Client: The target is a rhodanese-related sulfurtransferase from Hymenobacter: MEILAWLQAWYVARCDGEWEFREGIKLLSVSNPGWSVEINVSDTPLEDARIPLTQFHQSATDWYGYFLEDALFVGSGDPAKLEIILQVFRSLIEDSLPVASSATGS

The starting antibody Fv is: VH: EVKLQESGPGLVAPSQSLSITCTVSGFSLTDFDVNWVRQPPGKGLEWLGMIDVDGDTYYNSALKSRLSISKDNSKSQVFLKMNSLQTDDTARYYCARIIIIFFVPLSDYWGQGTSVTVSS VL: DIELTQSPASLAVSLGQRATISCRASKSVIIFRVNALFWYQQKPGQPPKLLIYLASYRDSGVPDRFWGSGSGTDFTLNIHPVEEEDAATYYCQHSDSTSSTFGAGTKLEIK

Consultant: The structures and binding effects here are model predictions, so experiments might show something different.

Client: Numbering each chain sequentially, with target residues unprefixed, H:Ile99 touches His57, while H:Phe103 lies against Val30, Asn32, Gly34, Trp35, Trp63 and Ser76. Would you expect H:Ile99Tyr with H:Phe103Ile to loosen the hold?

Consultant: No, the predicted hold is about the same, and the start remains the current lead. H:Tyr99 still meets His57, while H:Ile103 keeps only Trp63. New backbone hydrogen bonds from H:Ile100 and H:Phe102 to Gln55 may offset the lost packing.

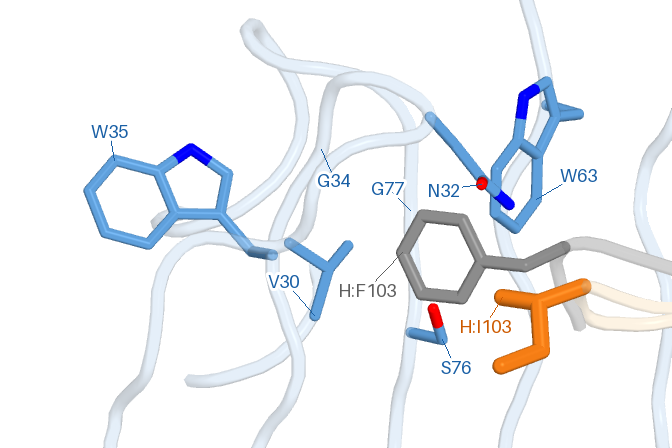
H:Phe103Ile is shown with the old side chain gray, the new one orange, and target residues including Val30, Trp35 and Trp63 blue. Throughout, dashed lines are the polar contacts of just the one model drawn; some don't hold up in repeat predictions, and the text doesn't count them.

Client: H:Ile101 touches Gln55, and H:Phe102 nestles among Leu53, Gly65, Tyr66, Phe67, Val74, Gly75 and Ser76. L:Tyr57 contacts Pro52 and Leu53, and L:Ser97 grazes Asn32. Do H:Ile101Leu, H:Phe102Asn, L:Tyr57Val and L:Ser97Ala tend to improve or spoil binding?

Consultant: They are predicted to spoil it badly, leaving no reliable placement on the target. Putting a small polar amide into H:Phe102's largely hydrophobic site is a plausible cause, though it isn't isolated.

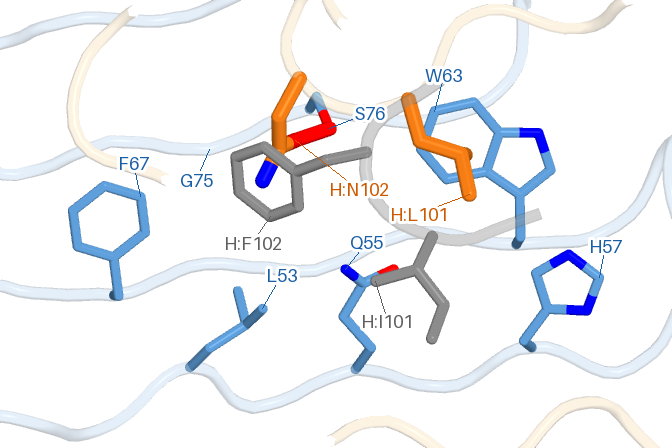
H:Phe102Asn and H:Ile101Leu are shown with target Leu53, Gln55 and Phe67.

Client: H:Phe32 rests on His57 and Ser59, H:Phe103 occupies the Trp35 patch, and L:Leu54 brushes Leu53. What happens to binding in the H:Phe32Leu, H:Phe103Tyr, L:Leu54Val mutant?

Consultant: Predicted binding goes down. H:Leu32 loses His57, and L:Val54 still only brushes Leu53. H:Tyr103 hydrogen-bonds to the backbones of Trp35 and Gly77, which may not repay the cost of taking its hydroxyl out of water.

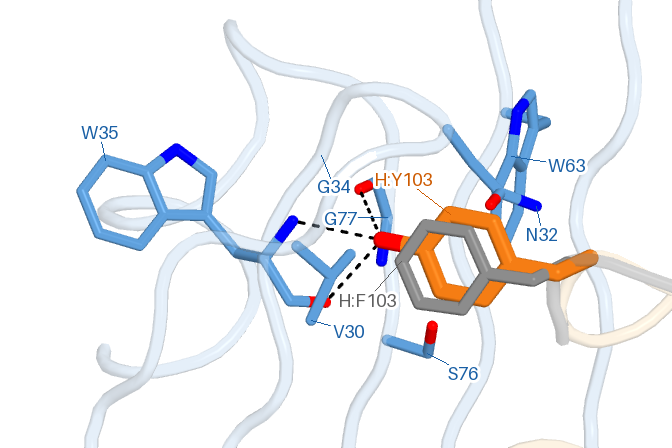
H:Phe103Tyr is shown with target Trp35, Trp63 and Gly77.

Client: H:Asp33 hardly reaches Ala60, and L:Ser97 hardly reaches Asn32. Do H:Asp33His and L:Ser97Asp give the target a stronger partner than the current lead?

Consultant: Yes, a stronger one in the predictions, and this mutant becomes the current lead. Both new residues make the same marginal contacts, so the contacts don't explain the gain.

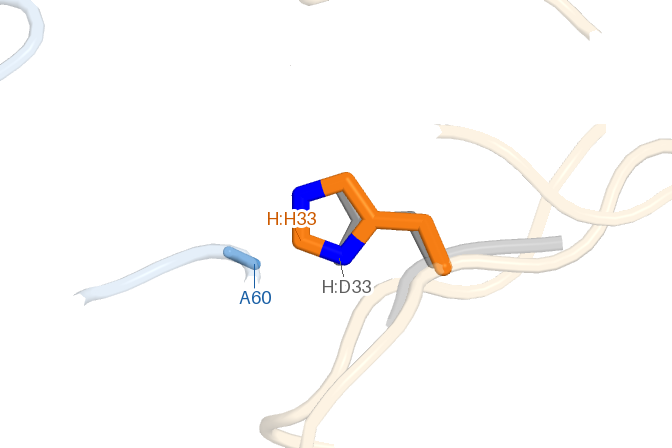
H:Asp33His is shown beside target Ala60.

Client: H:Ile99 leans on His57, while L:Ile31 and L:Ser56 have no lasting contact. Could H:Ile99Lys, L:Ile31Gln and L:Ser56Thr give a tighter hold?

Consultant: Yes, the modelled hold is tighter, and all three carry forward. H:Lys99 still lies against His57, and the other two stay off the target. Replacing exposed hydrophobic groups with polar ones might help, but no new contact accounts for the result.

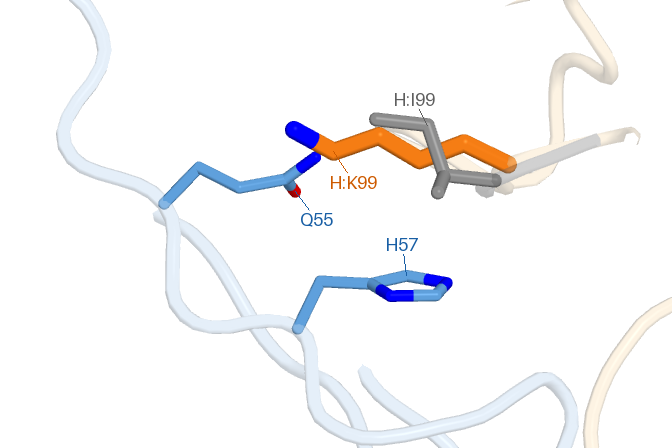
H:Ile99Lys is shown with target Gln55 and His57.

Client: H:His33 grazes Ala60, H:Lys99 meets His57, H:Phe102 fills the Phe67 site, and L:Tyr57 touches Leu53 and hydrogen-bonds to its backbone. Would you expect H:His33Phe, H:Lys99Leu, H:Phe102Tyr and L:Tyr57Val to loosen the hold?

Consultant: Yes, it is predicted to loosen greatly. H:Phe33 settles on Ala60, H:Leu99 keeps His57, and H:Tyr102 gains a hydrogen bond to Val74's backbone but loses Tyr66. L:Val57 nearly lets go of Leu53, and H:Phe32 loses His57. Lost packing and an awkwardly buried hydroxyl could both contribute.

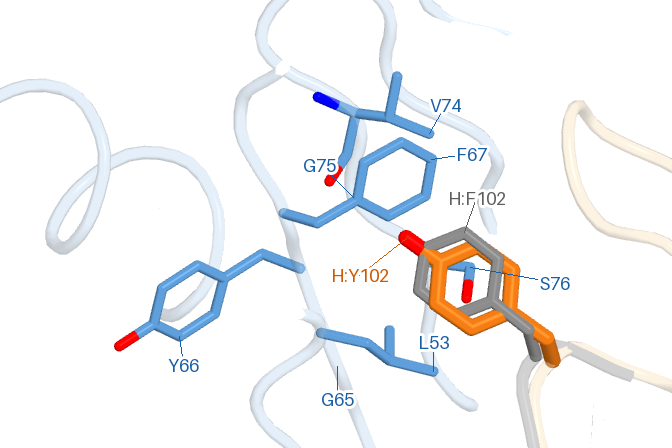
H:Phe102Tyr is shown with target Tyr66, Phe67 and Val74.

Client: H:Ile101 contacts Gln55, and H:Phe103 sits against Trp35 and its neighbours. What happens to binding with H:Ile101Val and H:Phe103Tyr?

Consultant: It is expected to fall. Both keep their packing partners, and H:Tyr103 again bonds to the Trp35 and Gly77 backbones. Both mutants carrying this tyrosine lose ground, suggesting that the patch disfavors the hydroxyl, although neither tests it alone.

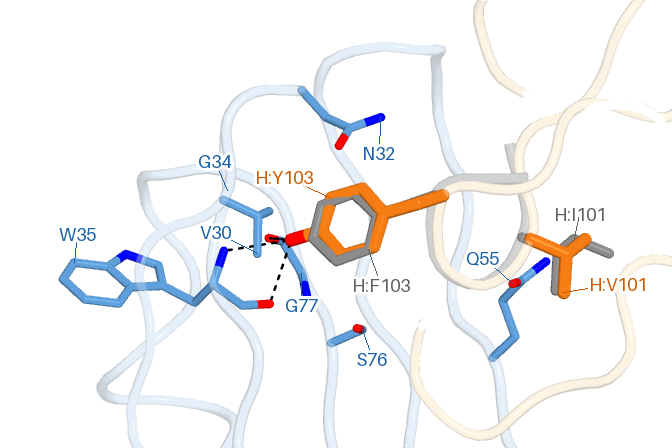
H:Phe103Tyr and H:Ile101Val are shown with target Trp35, Gln55 and Gly77.

Client: L:Phe32 touches Val30, whereas H:Val104, H:Asp108 and L:Ser95 make no consistent contact. Do H:Val104Ile, H:Asp108Glu, L:Phe32Tyr and L:Ser95Ala make a stronger partner?

Consultant: Yes, a stronger predicted partner, which becomes the current lead. L:Tyr32 keeps Val30, the other three remain out of steady contact, and H:His33 now rests on Ala60. Subtle loop adjustments may be responsible, but no single mutation can take the credit.

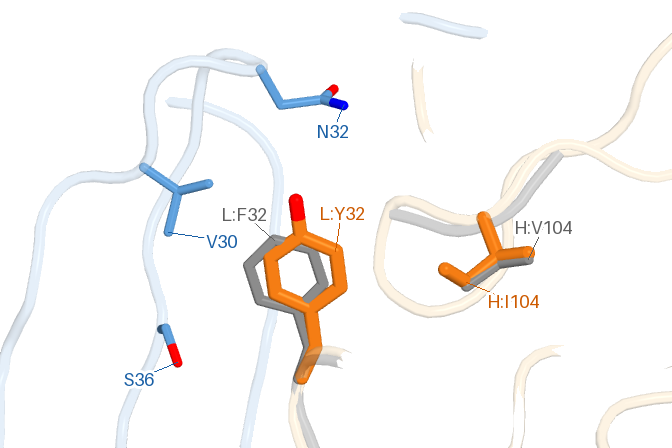
L:Phe32Tyr and H:Val104Ile are shown with target Val30, Asn32 and Ser36.

Client: H:Ile101 touches Gln55, L:Tyr53 hydrogen-bonds to it, and L:Tyr57 holds Leu53. L:Arg33, though near the positive Lys26, forms a salt bridge with Glu38 and contacts Leu72 and Val74. Could H:Ile101Gln, L:Arg33Ser, L:Tyr53His and L:Tyr57Glu tighten the hold?

Consultant: No, the computed hold is looser. H:Gln101 hydrogen-bonds to Gln55, while L:His53 touches Leu53 instead. L:Ser33 offers Glu38 only a hydrogen bond. L:Glu57 keeps the Leu53 contacts and pairs with Arg50, but approaches the negative Glu69. That repulsion and the loss of arginine's bridge and packing may outweigh the gains.

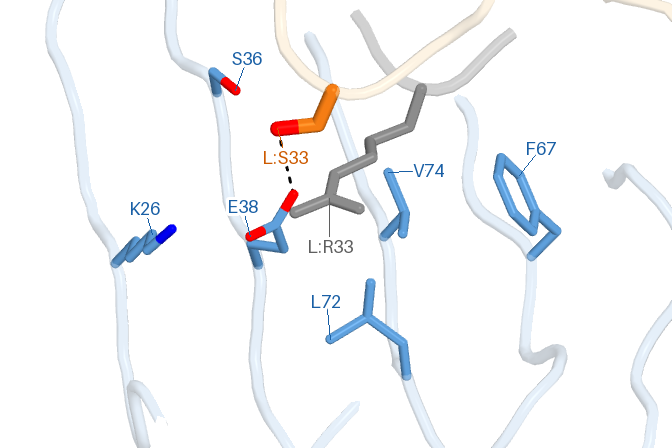
L:Arg33Ser is shown with target Lys26, Glu38, Leu72 and Val74.

Client: H:Val53 skims Ala60 and Thr61, and L:Asp97 now hydrogen-bonds to Asn32. Do H:Val53Ile and L:Asp97Ser tend to improve or spoil binding?

Consultant: They seem to do neither in the predictions, so the current lead stays. H:Ile53 sits more fully on Ala60, while L:Ser97 loses the hydrogen bond. The effects may cancel, or both may be small.

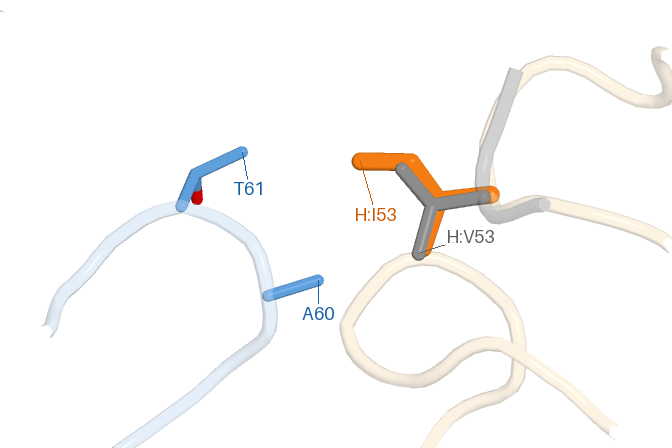
H:Val53Ile is shown with target Ala60 and Thr61.

Client: H:Asp31 touches Ser59 and shares a backbone hydrogen bond with Ala60. H:Phe32 covers His57 and Ser59, H:Phe103 covers the Trp35 patch, and L:Asp97 bonds to Asn32. What happens with H:Asp31Gly, H:Phe32Val, H:Phe103Trp and L:Asp97Lys?

Consultant: Predicted binding drops sharply, and the complex is too uncertain to read contacts from. Tryptophan may be too bulky for the patch, while glycine and valine may weaken CDR-H1's support around Ser59.

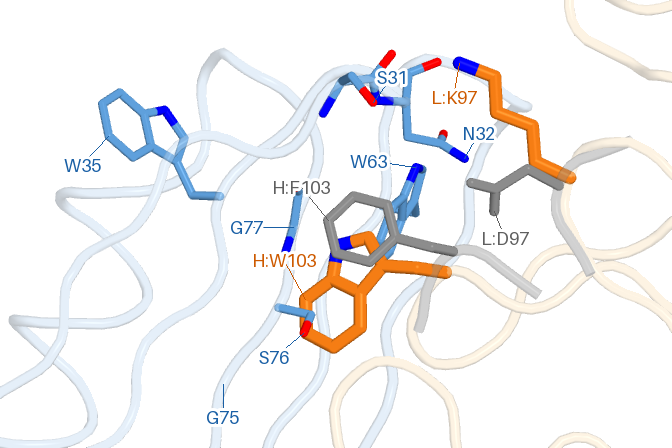
H:Phe103Trp and L:Asp97Lys are laid onto the earlier design's pose, near target Asn32, Trp35 and Trp63.

Client: H:Asp31 and H:Phe32 line the stretch from His57 to Ala60, L:Tyr32 meets Val30, and L:Tyr57 holds Leu53. Would you expect H:Asp31Phe, H:Phe32Ser, L:Tyr32Phe and L:Tyr57His to loosen the hold?

Consultant: Yes, the modelled hold is far looser. H:Phe31 and L:Phe32 preserve their positions' contacts. However, H:Ser32 gives up His57 and Ser59, and L:His57 touches Leu53 without the hydrogen bond. I suspect those two, particularly since serine cannot cover the surface that a ring does.

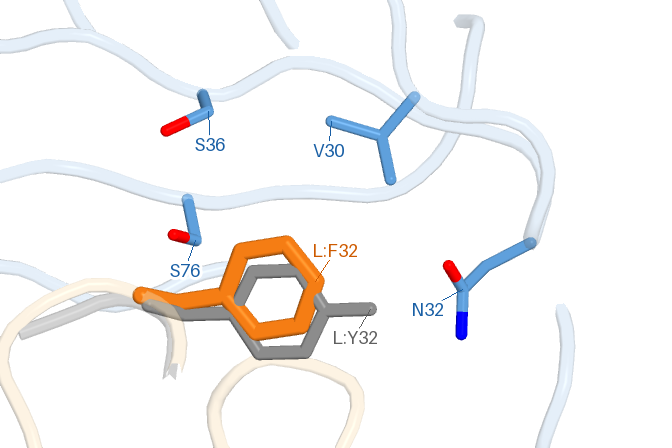
L:Tyr32Phe is shown with target Val30, Asn32 and Ser36.

Client: H:Ile100 contacts Trp63 and makes a backbone hydrogen bond to His57, H:Phe103 fills the Trp35 patch, and L:Val34 touches Phe67. Do H:Ile100Asn, H:Phe103Pro and L:Val34Leu give the target a stronger partner?

Consultant: No, a much weaker one is predicted, and the antibody shifts position. H:Asn100 bonds to Gln55 instead, H:Pro103 keeps only Asn32 and Trp63, and L:Leu34 retains Phe67. H:His33 and H:Lys99 lose their packing too. Proline's constrained backbone and the loss of isoleucine against Trp63 may unseat CDR-H3.

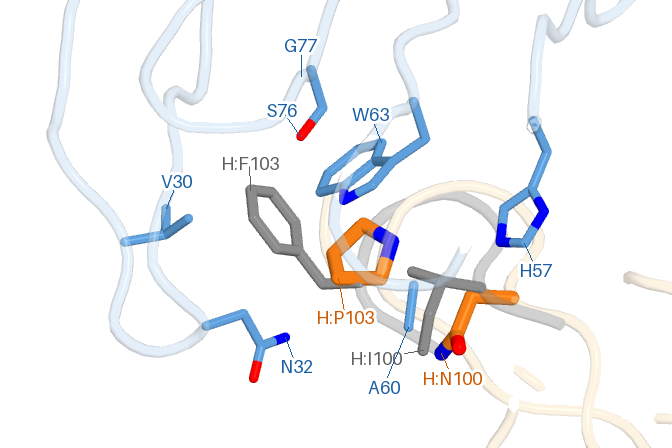
H:Phe103Pro and H:Ile100Asn are shown with target Asn32, His57 and Trp63.

Client: L:Tyr32 rests on Val30, and L:Tyr57 both touches and hydrogen-bonds to Leu53. Could L:Tyr32Leu and L:Tyr57Ile give a tighter hold?

Consultant: No, the predicted hold is looser. L:Leu32 keeps Val30 and adds Ser36, while L:Ile57 touches Leu53 without the bond. Branched side chains may match these surfaces less well than flat rings.

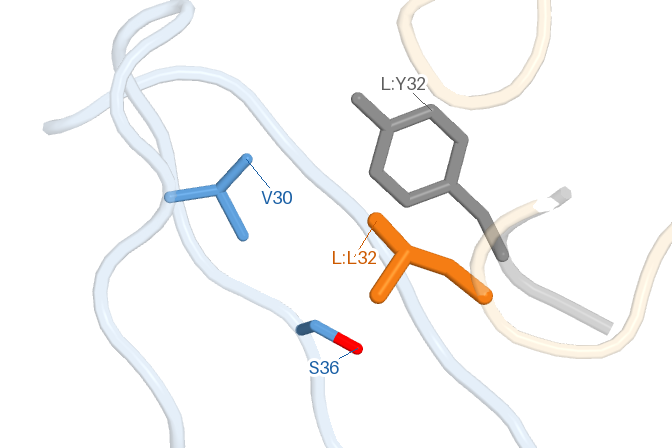
L:Tyr32Leu is shown with target Val30 and Ser36.

Client: H:Val53 brushes Ala60 and Thr61, H:Pro105 has no stable contact, and L:Asp97 bonds to Asn32. Do H:Val53Ile, H:Pro105Asn and L:Asp97Ser improve or spoil binding?

Consultant: Computed binding hardly moves, so they aren't kept. H:Ile53 and H:Ile100 settle against Ala60, H:Asn105 stays off the target, and H:Phe103 gains a backbone hydrogen bond to Asn32. These gains may balance the losses: L:Ser97 and L:Tyr57 lack their positions' hydrogen bonds, and H:Phe102 leaves Tyr66.

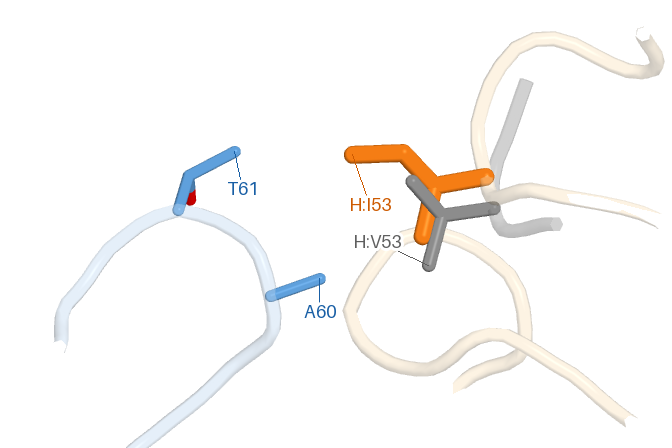
H:Val53Ile is shown beside target Ala60 and Thr61.

Client: Which design comes out best overall?

Consultant: The one combining H:Asp33His, H:Ile99Lys, H:Val104Ile, H:Asp108Glu, L:Ile31Gln, L:Phe32Tyr, L:Ser56Thr, L:Ser95Ala and L:Ser97Asp. It is predicted to bind far better than the start, with a confidently modelled interface.

Its sequence is: VH: EVKLQESGPGLVAPSQSLSITCTVSGFSLTDFHVNWVRQPPGKGLEWLGMIDVDGDTYYNSALKSRLSISKDNSKSQVFLKMNSLQTDDTARYYCARIKIIFFIPLSEYWGQGTSVTVSS VL: DIELTQSPASLAVSLGQRATISCRASKSVIQYRVNALFWYQQKPGQPPKLLIYLATYRDSGVPDRFWGSGSGTDFTLNIHPVEEEDAATYYCQHADDTSSTFGAGTKLEIK

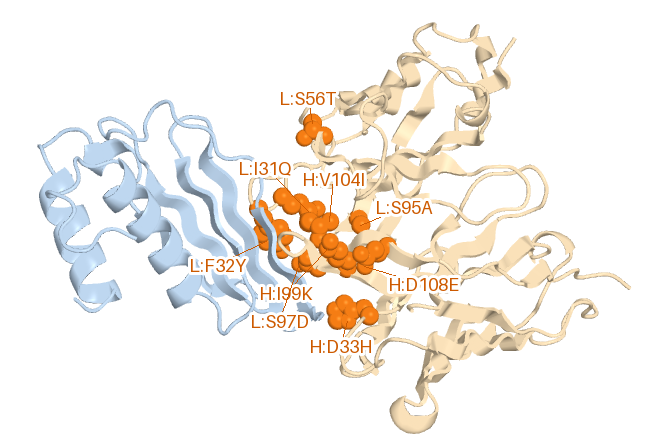
The final complex is shown with the target pale blue, the binder pale orange, and side chains that differ from the start as orange spheres.

Client: What does this target want from a binder?

Consultant: The predictions favor a hydrophobic CDR-H3 tip, with H:Phe102 among Leu53, Phe67 and Val74, H:Phe103 by Trp35 and Trp63, H:Ile100 on Trp63 and H:Ile101 on Gln55. Around it, they favor aromatic rings, with H:Phe32 on His57 and Ser59, L:Tyr32 on Val30 and L:Tyr57 on Leu53, plus the long, positive L:Arg33 opposite Glu38. Gains come from peripheral changes that leave this core intact.

Because mutations come in groups, the cautions are inferences. The predictions favor avoiding polar groups in place of H:Phe102 and smaller residues in place of H:Phe32 or L:Tyr57. At H:Phe103, isoleucine is tolerated in one combination, whereas tyrosine, tryptophan and proline appear only in mutants predicted to bind more weakly. An extra hydrogen bond is no assurance of a better design here.